The target is the dATP/dGTP diphosphohydrolase N-terminal domain-containing protein from Kostyavirus.

Target sequence: MGKTKRYKKIDKVLNDHFRKAEKTPKGKWWWGANYVLAEAIAAACYHVRVDGVHLFTDEEEAELVKLELLMLAYESDELLTNCTAQESSWLWAEAMYLLGRWLDRLWS

Starting minibinder sequence: MSEKEKIFLKGVKEYREAMAIVDKDPNDVEARATARLGIILATAATGLSFQEAEAKLNRVIAQ

A model of the two together, with the target as the first chain:
Amino acid sequence: MGKTKRYKKIDKVLNDHFRKAEKTPKGKWWWGANYVLAEAIAAACYHVRVDGVHLFTDEEEAELVKLELLMLAYESDELLTNCTAQESSWLWAEAMYLLGRWLDRLWS
Amino acid sequence: MSEKEKIFLKGVKEYREAMAIVDKDPNDVEARATARLGIILATAATGLSFQEAEAKLNRVIAQ
């Protein structure tokens, strides 16, 4: 669990979703996979920054925080309420760019 | 500097730079989205609502 309780551990998030999907024989067991992935990515960004063994530059830490917060905003009312569709699309393009830069580095 | 202070200052930087562009071209989607990101960073740093964080940022950059 590390020092933070802000997020479920990634293994628990994935196991909860997988277990739920197994119990839905004809349902939409991939339903909500985007929420699970977004939460898992946010948790990974936070964990690597806070509890990881790597030293990051200030710029790298800023990118990790930005990606974390964009993933948390993915399905939140704040983006839907406070951004136009164009603004949201641009922010998601930025989030996907950051994900591409960081996915291979989310090891601890 | 604390983590929340670093996040807030980044929010201020993003918001100030973006709003300078938006003031000249309100149709610049990239700048508008960047301003929204600045406000989101400020909400994360302060716990304020989006509207309260926006107001706070406006006061900070107005000086």
């Amino acid at each position: 669990m590390g020092k933070t309780k802000r997020y479920k551990k990634i293994d628990k998030v994935l196991n909860d979703h997988f277990r739920k999907a197994e119990k839905t024989p004809k349902g939409k067991w991939w339903w909500g996979a985007n929420y699970v992935l977004a939460e898992a990515i946010a948790a990974a960004c936070y964990h690597v920054r806070v509890d990881g063994v790597h030293l990051f530059t200030d710029e790298e830490e800023a990118e990790l925080v930005k990606l974390e917060l964009l993933m948390l905003a993915y399905e939140s009312d704040e983006l839907l309420t406070n951004c136009t569709a164009q603004e949201s699309s641009w922010l998601w393009a930025e989030a996907m760019y950051l994900l591409g830069r960081w996915l291979d580095r989310l090891w601890s | 500097m604390s983590e929340k202070e670093k996040i807030f200052l980044k929010g201020v930087k993003e918001y100030r730079e973006a709003m300078a562009i938006v003031d000249k071209d309100p149709n610049d989607v990239e700048a508008r989205a960047t301003a929204r990101l600045g406000i989101i960073l400020a909400t994360a740093a302060t716990g304020l609502s989006f509207q309260e964080a926006e107001a706070k940022l406006n006061r900070v950059i107005a000086q």

All structures and binding effects described here are inferred by computation, not observed in an experiment.

The first variant, R32F/A33G in the binder's helix 2, is predicted to bind worse than the starting design, which serves as the reference. Neither can be placed reliably on the target, so contacts do not explain the result. The changes remove a positive charge and introduce a glycine, which tends to loosen a helix.

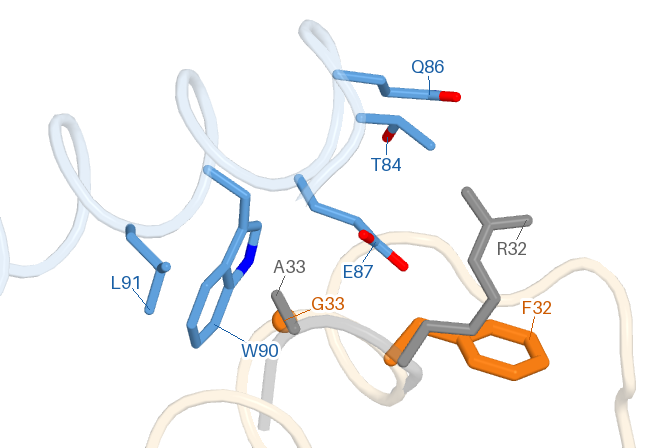
R32F/A33G near target Q86, E87, W90 and L91, with old side chains in gray, new ones in orange and target residues in blue. Each close-up shows one of several predicted models, with close polar atoms joined by dashes; some don't hold up in repeat predictions, and the text doesn't count them.

T43I, further along helix 2, leaves predicted binding about the same, and the reference stays. Isoleucine trades the threonine hydroxyl for more hydrocarbon but finds no lasting partner on the target.

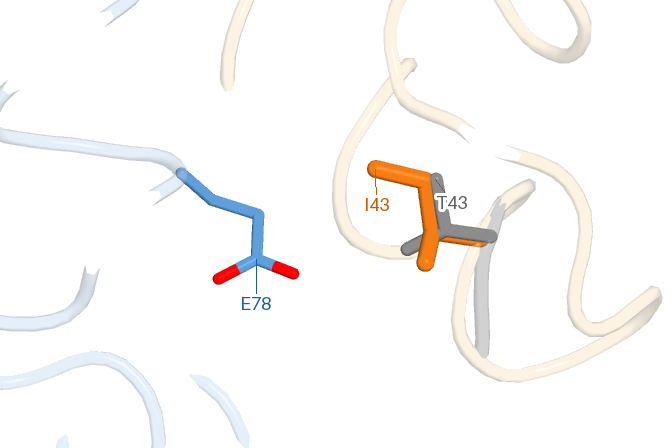
T43I beside target E78.

R36F, in the middle of helix 2, is computed to be unfavorable. A flexible, positive side chain becomes a neutral aromatic ring. The binding mode is uncertain both before and after, so no particular contact can be blamed.

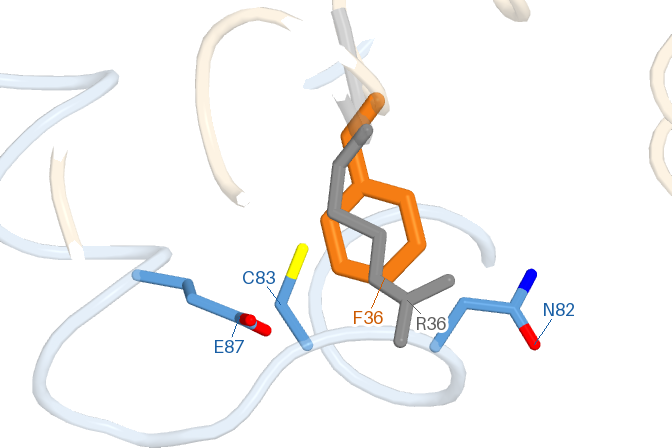
R36F with target N82, C83 and E87.

The V29P variant is a poorer predicted binder than the reference. Proline restricts the backbone and might disturb this part of helix 2, though there is no dependable model of the complex to support that reading.

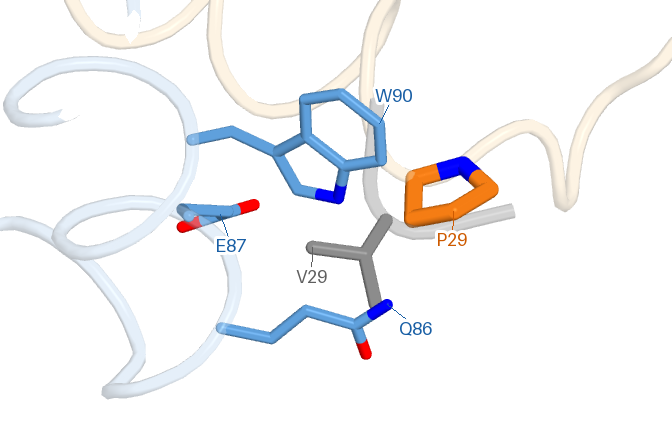
V29P with target Q86, E87 and W90.

With E30L, also in helix 2, the design is expected to be a weaker binder. Its placement on the target remains unresolved, but exchanging this acid for a hydrophobic side chain is apparently no help in itself.

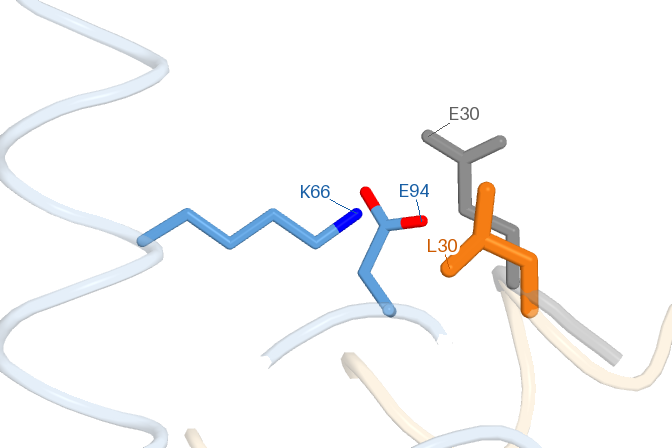
E30L near target K66 and E94, with the old binder laid onto the new pose.

R32K is computed to be unfavorable, and the starting design remains the reference. Lysine keeps the positive charge on helix 2 but has a shorter reach and fewer hydrogen-bond donors. With no clear binding mode, the cause stays open.

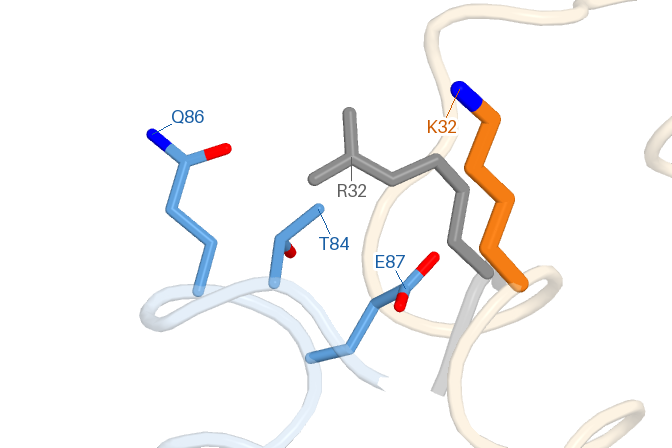
R32K with target T84, Q86 and E87.

E30R/T43K is predicted to bind far better and becomes the reference. The binder now has a defined position, in which its R30 lies against target W90 and its K43 against target E78. Both pairings make chemical sense, since a positive side chain can interact well with a tryptophan ring, and lysine complements an acid. The changes also make helix 2 more positive overall. Because they arrive together, neither can take the credit alone.

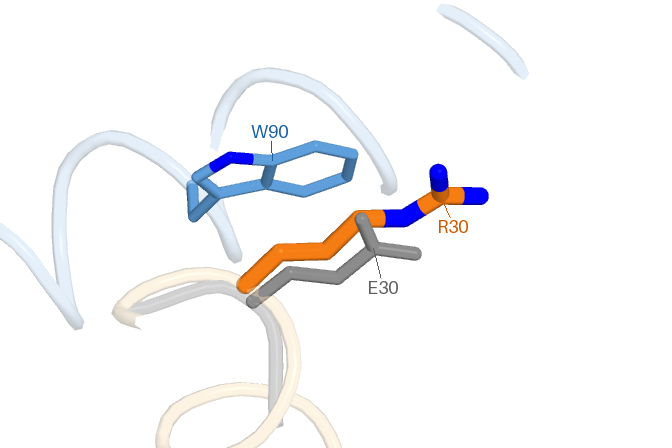
E30R beside target W90.

A33Y, in helix 2, gives a far poorer predicted binder. In the reference, the binder's A33 is tucked against target E87, W90 and L91. With tyrosine there, the complex is no longer modelled with any certainty. The likely reason is that a space suited to a methyl group cannot hold an aromatic ring.

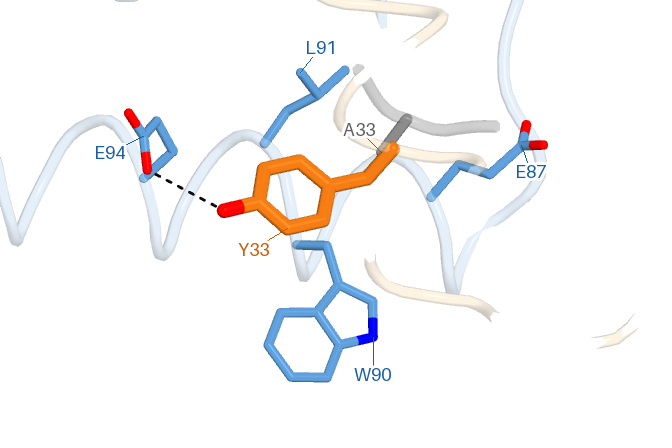
A33Y with target E87, W90, L91 and E94.

I40L is computed to be roughly neutral and is not kept. The binder's I40, in helix 2, only grazes target L69, A73, E78 and L79, while leucine rests against E78. The two isomers have the same size and similar hydrophobicity, which may be why the altered contact matters so little.

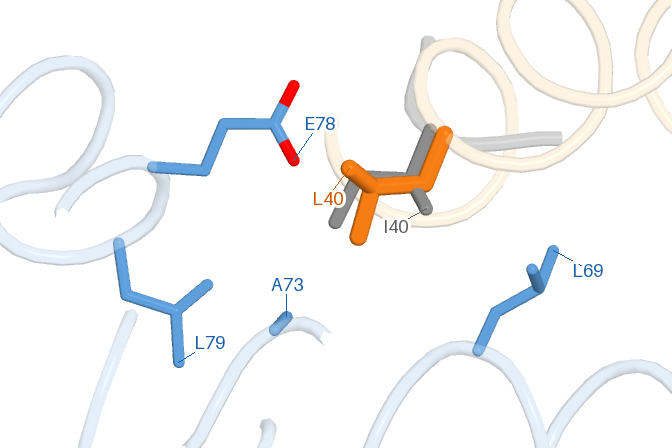
I40L with target L69, A73, E78 and L79.

The R30K variant is expected to bind about as well as the reference, so arginine stays. Either side chain lies against target W90. A long chain with a positive tip seems to be enough beside this ring.

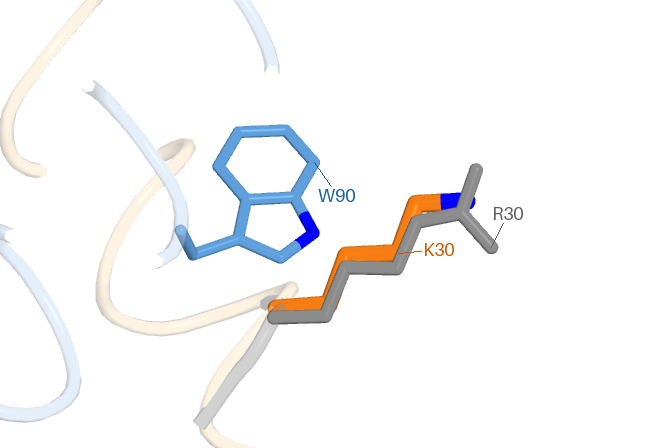
R30K beside target W90.

R36K is computed to be favorable and is carried into the reference. The binder's R36 hydrogen-bonds to the backbone of target N82, touches C83 and forms a salt bridge with E87. Lysine keeps all of this and also fits against E87. Elsewhere, binder V29 gains contact with target W90, and binder K43 forms a salt bridge with target E78. The slimmer side chain may let helix 2 seat more closely along its length.

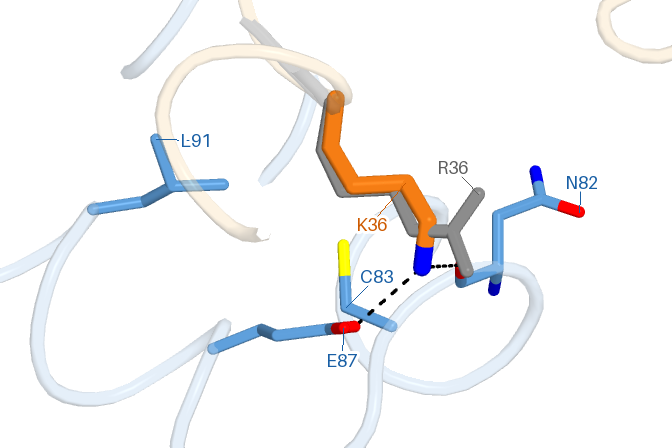
R36K with target N82, C83, E87 and L91.

V29E/F50V, in helices 2 and 3, is predicted to bind far worse. Binder V29 lies against target Q86 and W90, whereas glutamate keeps Q86, adding a hydrogen bond, but leaves W90. Binder F50 rests on target N82, which the smaller valine hardly reaches. Helix 1 contacts also rearrange, and binder R32 and K43 lose their close fit with target E87 and E78, respectively. Lost packing probably outweighs the new hydrogen bond, though the cost cannot be divided between the changes.

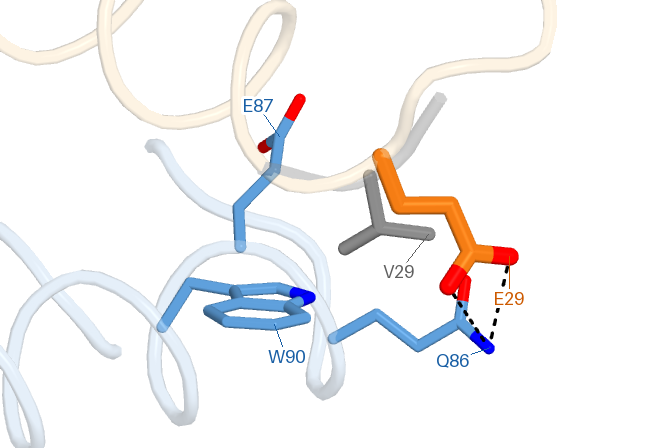
V29E with target Q86, E87 and W90.

E3Q/L37K is expected to be a weaker binder. In helix 1, binder E3 forms a salt bridge with target R49, while neutral glutamine only brushes R49 and E61. In helix 2, binder L37 sits against target K66 and L70. Lysine there pairs with target E94 instead, but brings its charge close to the positive K66. A new salt bridge from binder K6 to target D58 does not rescue the variant. The lost ion pair, the lost hydrophobic contact and the repulsion could each contribute.

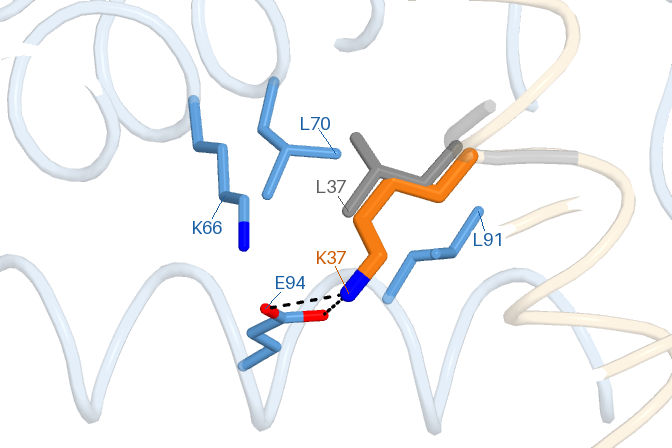
L37K with target K66, L70, L91 and E94.

K36E is computed to be strongly unfavorable. The binder's K36 engages target N82, C83 and E87, and with glutamate in its place the design has no reliable binding mode. An acid cannot donate the hydrogen bond to the N82 backbone and would presumably repel E87.

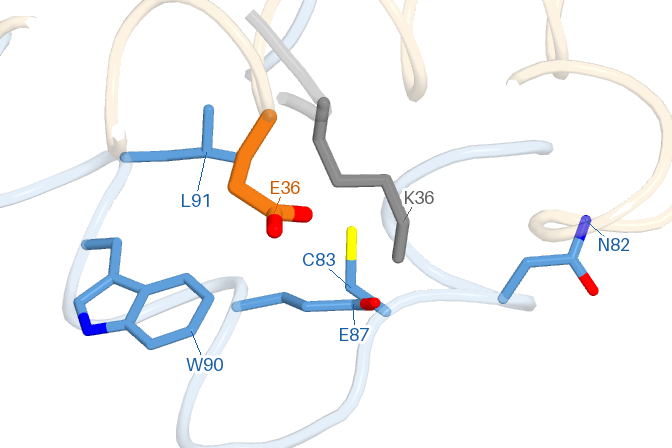
K36E with target N82, C83, E87, W90 and L91.

R32K/K36L makes a far poorer predicted binder. In the reference, binder R32 and K36 both form salt bridges with target E87, and after the changes the binder's position becomes uncertain. Leucine offers neither a charge nor a side-chain hydrogen bond, which is a plausible cause. However, R32K alone is unfavorable in the starting design and may share the blame.

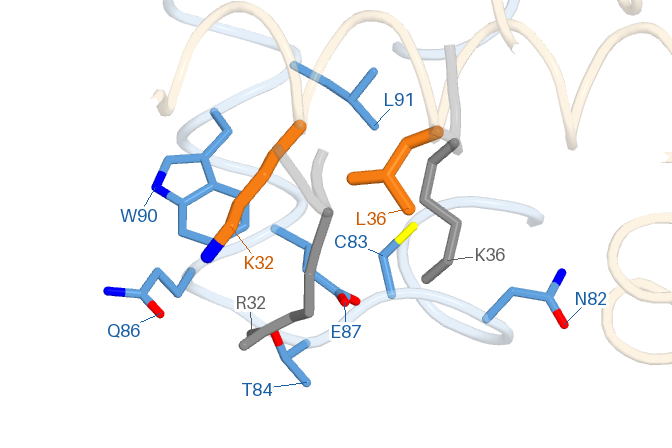
R32K/K36L with target N82, C83, Q86 and E87.

With K10Y, in helix 1, the design is expected to be a stronger binder, and it becomes the reference. Binder K10 touches target A62 but sits near the like charge of target K66. Tyrosine keeps the A62 contact without that charge. In addition, binder K6 gains a salt bridge with target E61, binder E14 settles against target K66, and binder V29 reaches target E87. Relief of repulsion probably helps helix 1 fit its side of the site.

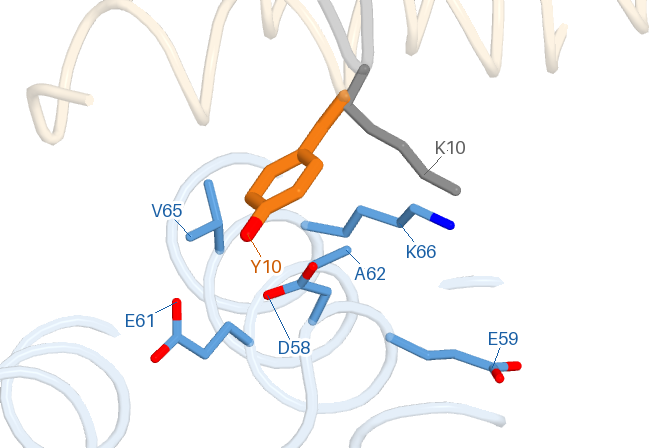
K10Y with target E61, A62, V65 and K66.

E14M/K36A is predicted to bind far worse. Methionine at binder position 14, in helix 1, still touches target K66 but gives up the glutamate's salt bridge. Alanine at 36 loses the bonds to target N82 and E87 and only skims C83. New contacts from binder L37 to target L91 and from binder L41 to target V65 do not compensate. The changes are not separated, but the result fits the other variants that lack a positive charge at 36.

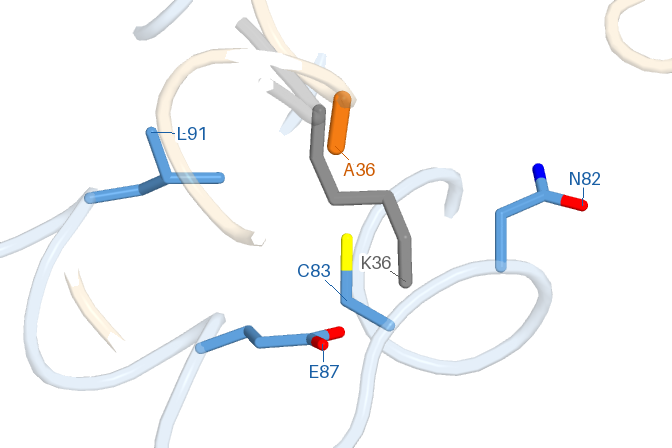
K36A with target N82, C83, E87 and L91.

K6Q/A44L is computed to be unfavorable. Glutamine at binder position 6 loses the salt bridge with target E61 and makes only faint contact with target R6. Binder A44, in helix 2, rests on target L69, whereas leucine meets L72 and E78. The whole binder shifts, and although helix 1 finds new contacts, its E3, I7 and Y10 lose their respective pairings with target R49, V65 and A62. The added bulk, the missing charge or both may drive the movement.

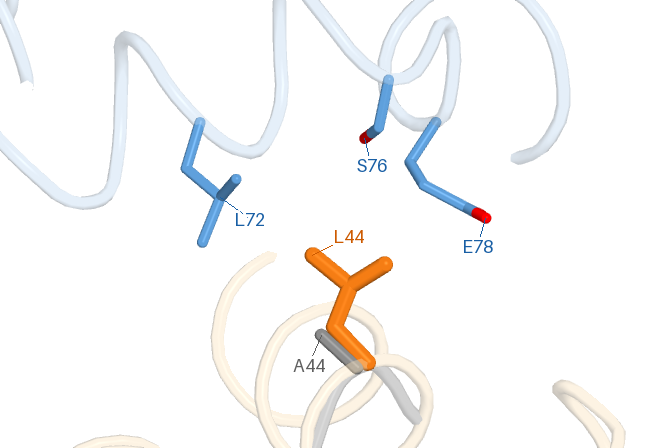
A44L near target L72, S76 and E78, with the old binder laid onto the new pose.

The best design overall is the last reference, which carries K10Y/E30R/R36K/T43K. It is predicted to bind far better than the starting design, and its interface is modelled with confidence.

Final minibinder sequence: MSEKEKIFLYGVKEYREAMAIVDKDPNDVRARATAKLGIILAKAATGLSFQEAEAKLNRVIAQ

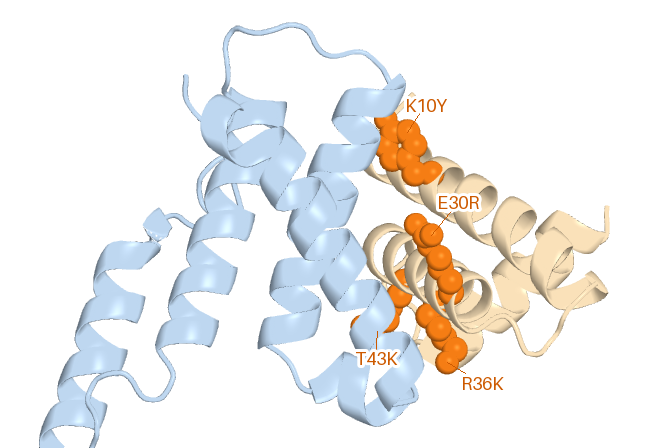
The whole final complex, with the target in pale blue, the binder in pale orange and the side chains that differ from the start as orange spheres.

Against this target, the predictions favor a binder with a positive face on helix 2. Position 36 appears central, with lysine preferred to arginine for engaging target E87 and the N82 backbone. Binder R32 also pairs with E87, binder K43 meets target E78, and either arginine or lysine at 30 suits target W90. Nonpolar residues fill the spaces between: V29 against target W90, a small A33 against L91, L37 against L70, and L41 and A44 against L69. Position 40 accepts isoleucine or leucine.

On helix 1, the predictions favor matched charges, with binder E3, K6 and E14 opposite target R49, E61 and K66, alongside I7 on target V65 and a neutral tyrosine at 10 on target A62. From helix 3, binder F50 and Q51 hold target N82. The clearest things to avoid are loss of the positive charge at 36 and a large ring at 33. A positive side chain near target K66 also looks costly. On the less direct evidence of paired changes, so do breaking the helix 1 salt bridges, placing an acid at 29, enlarging 44 and shrinking 50.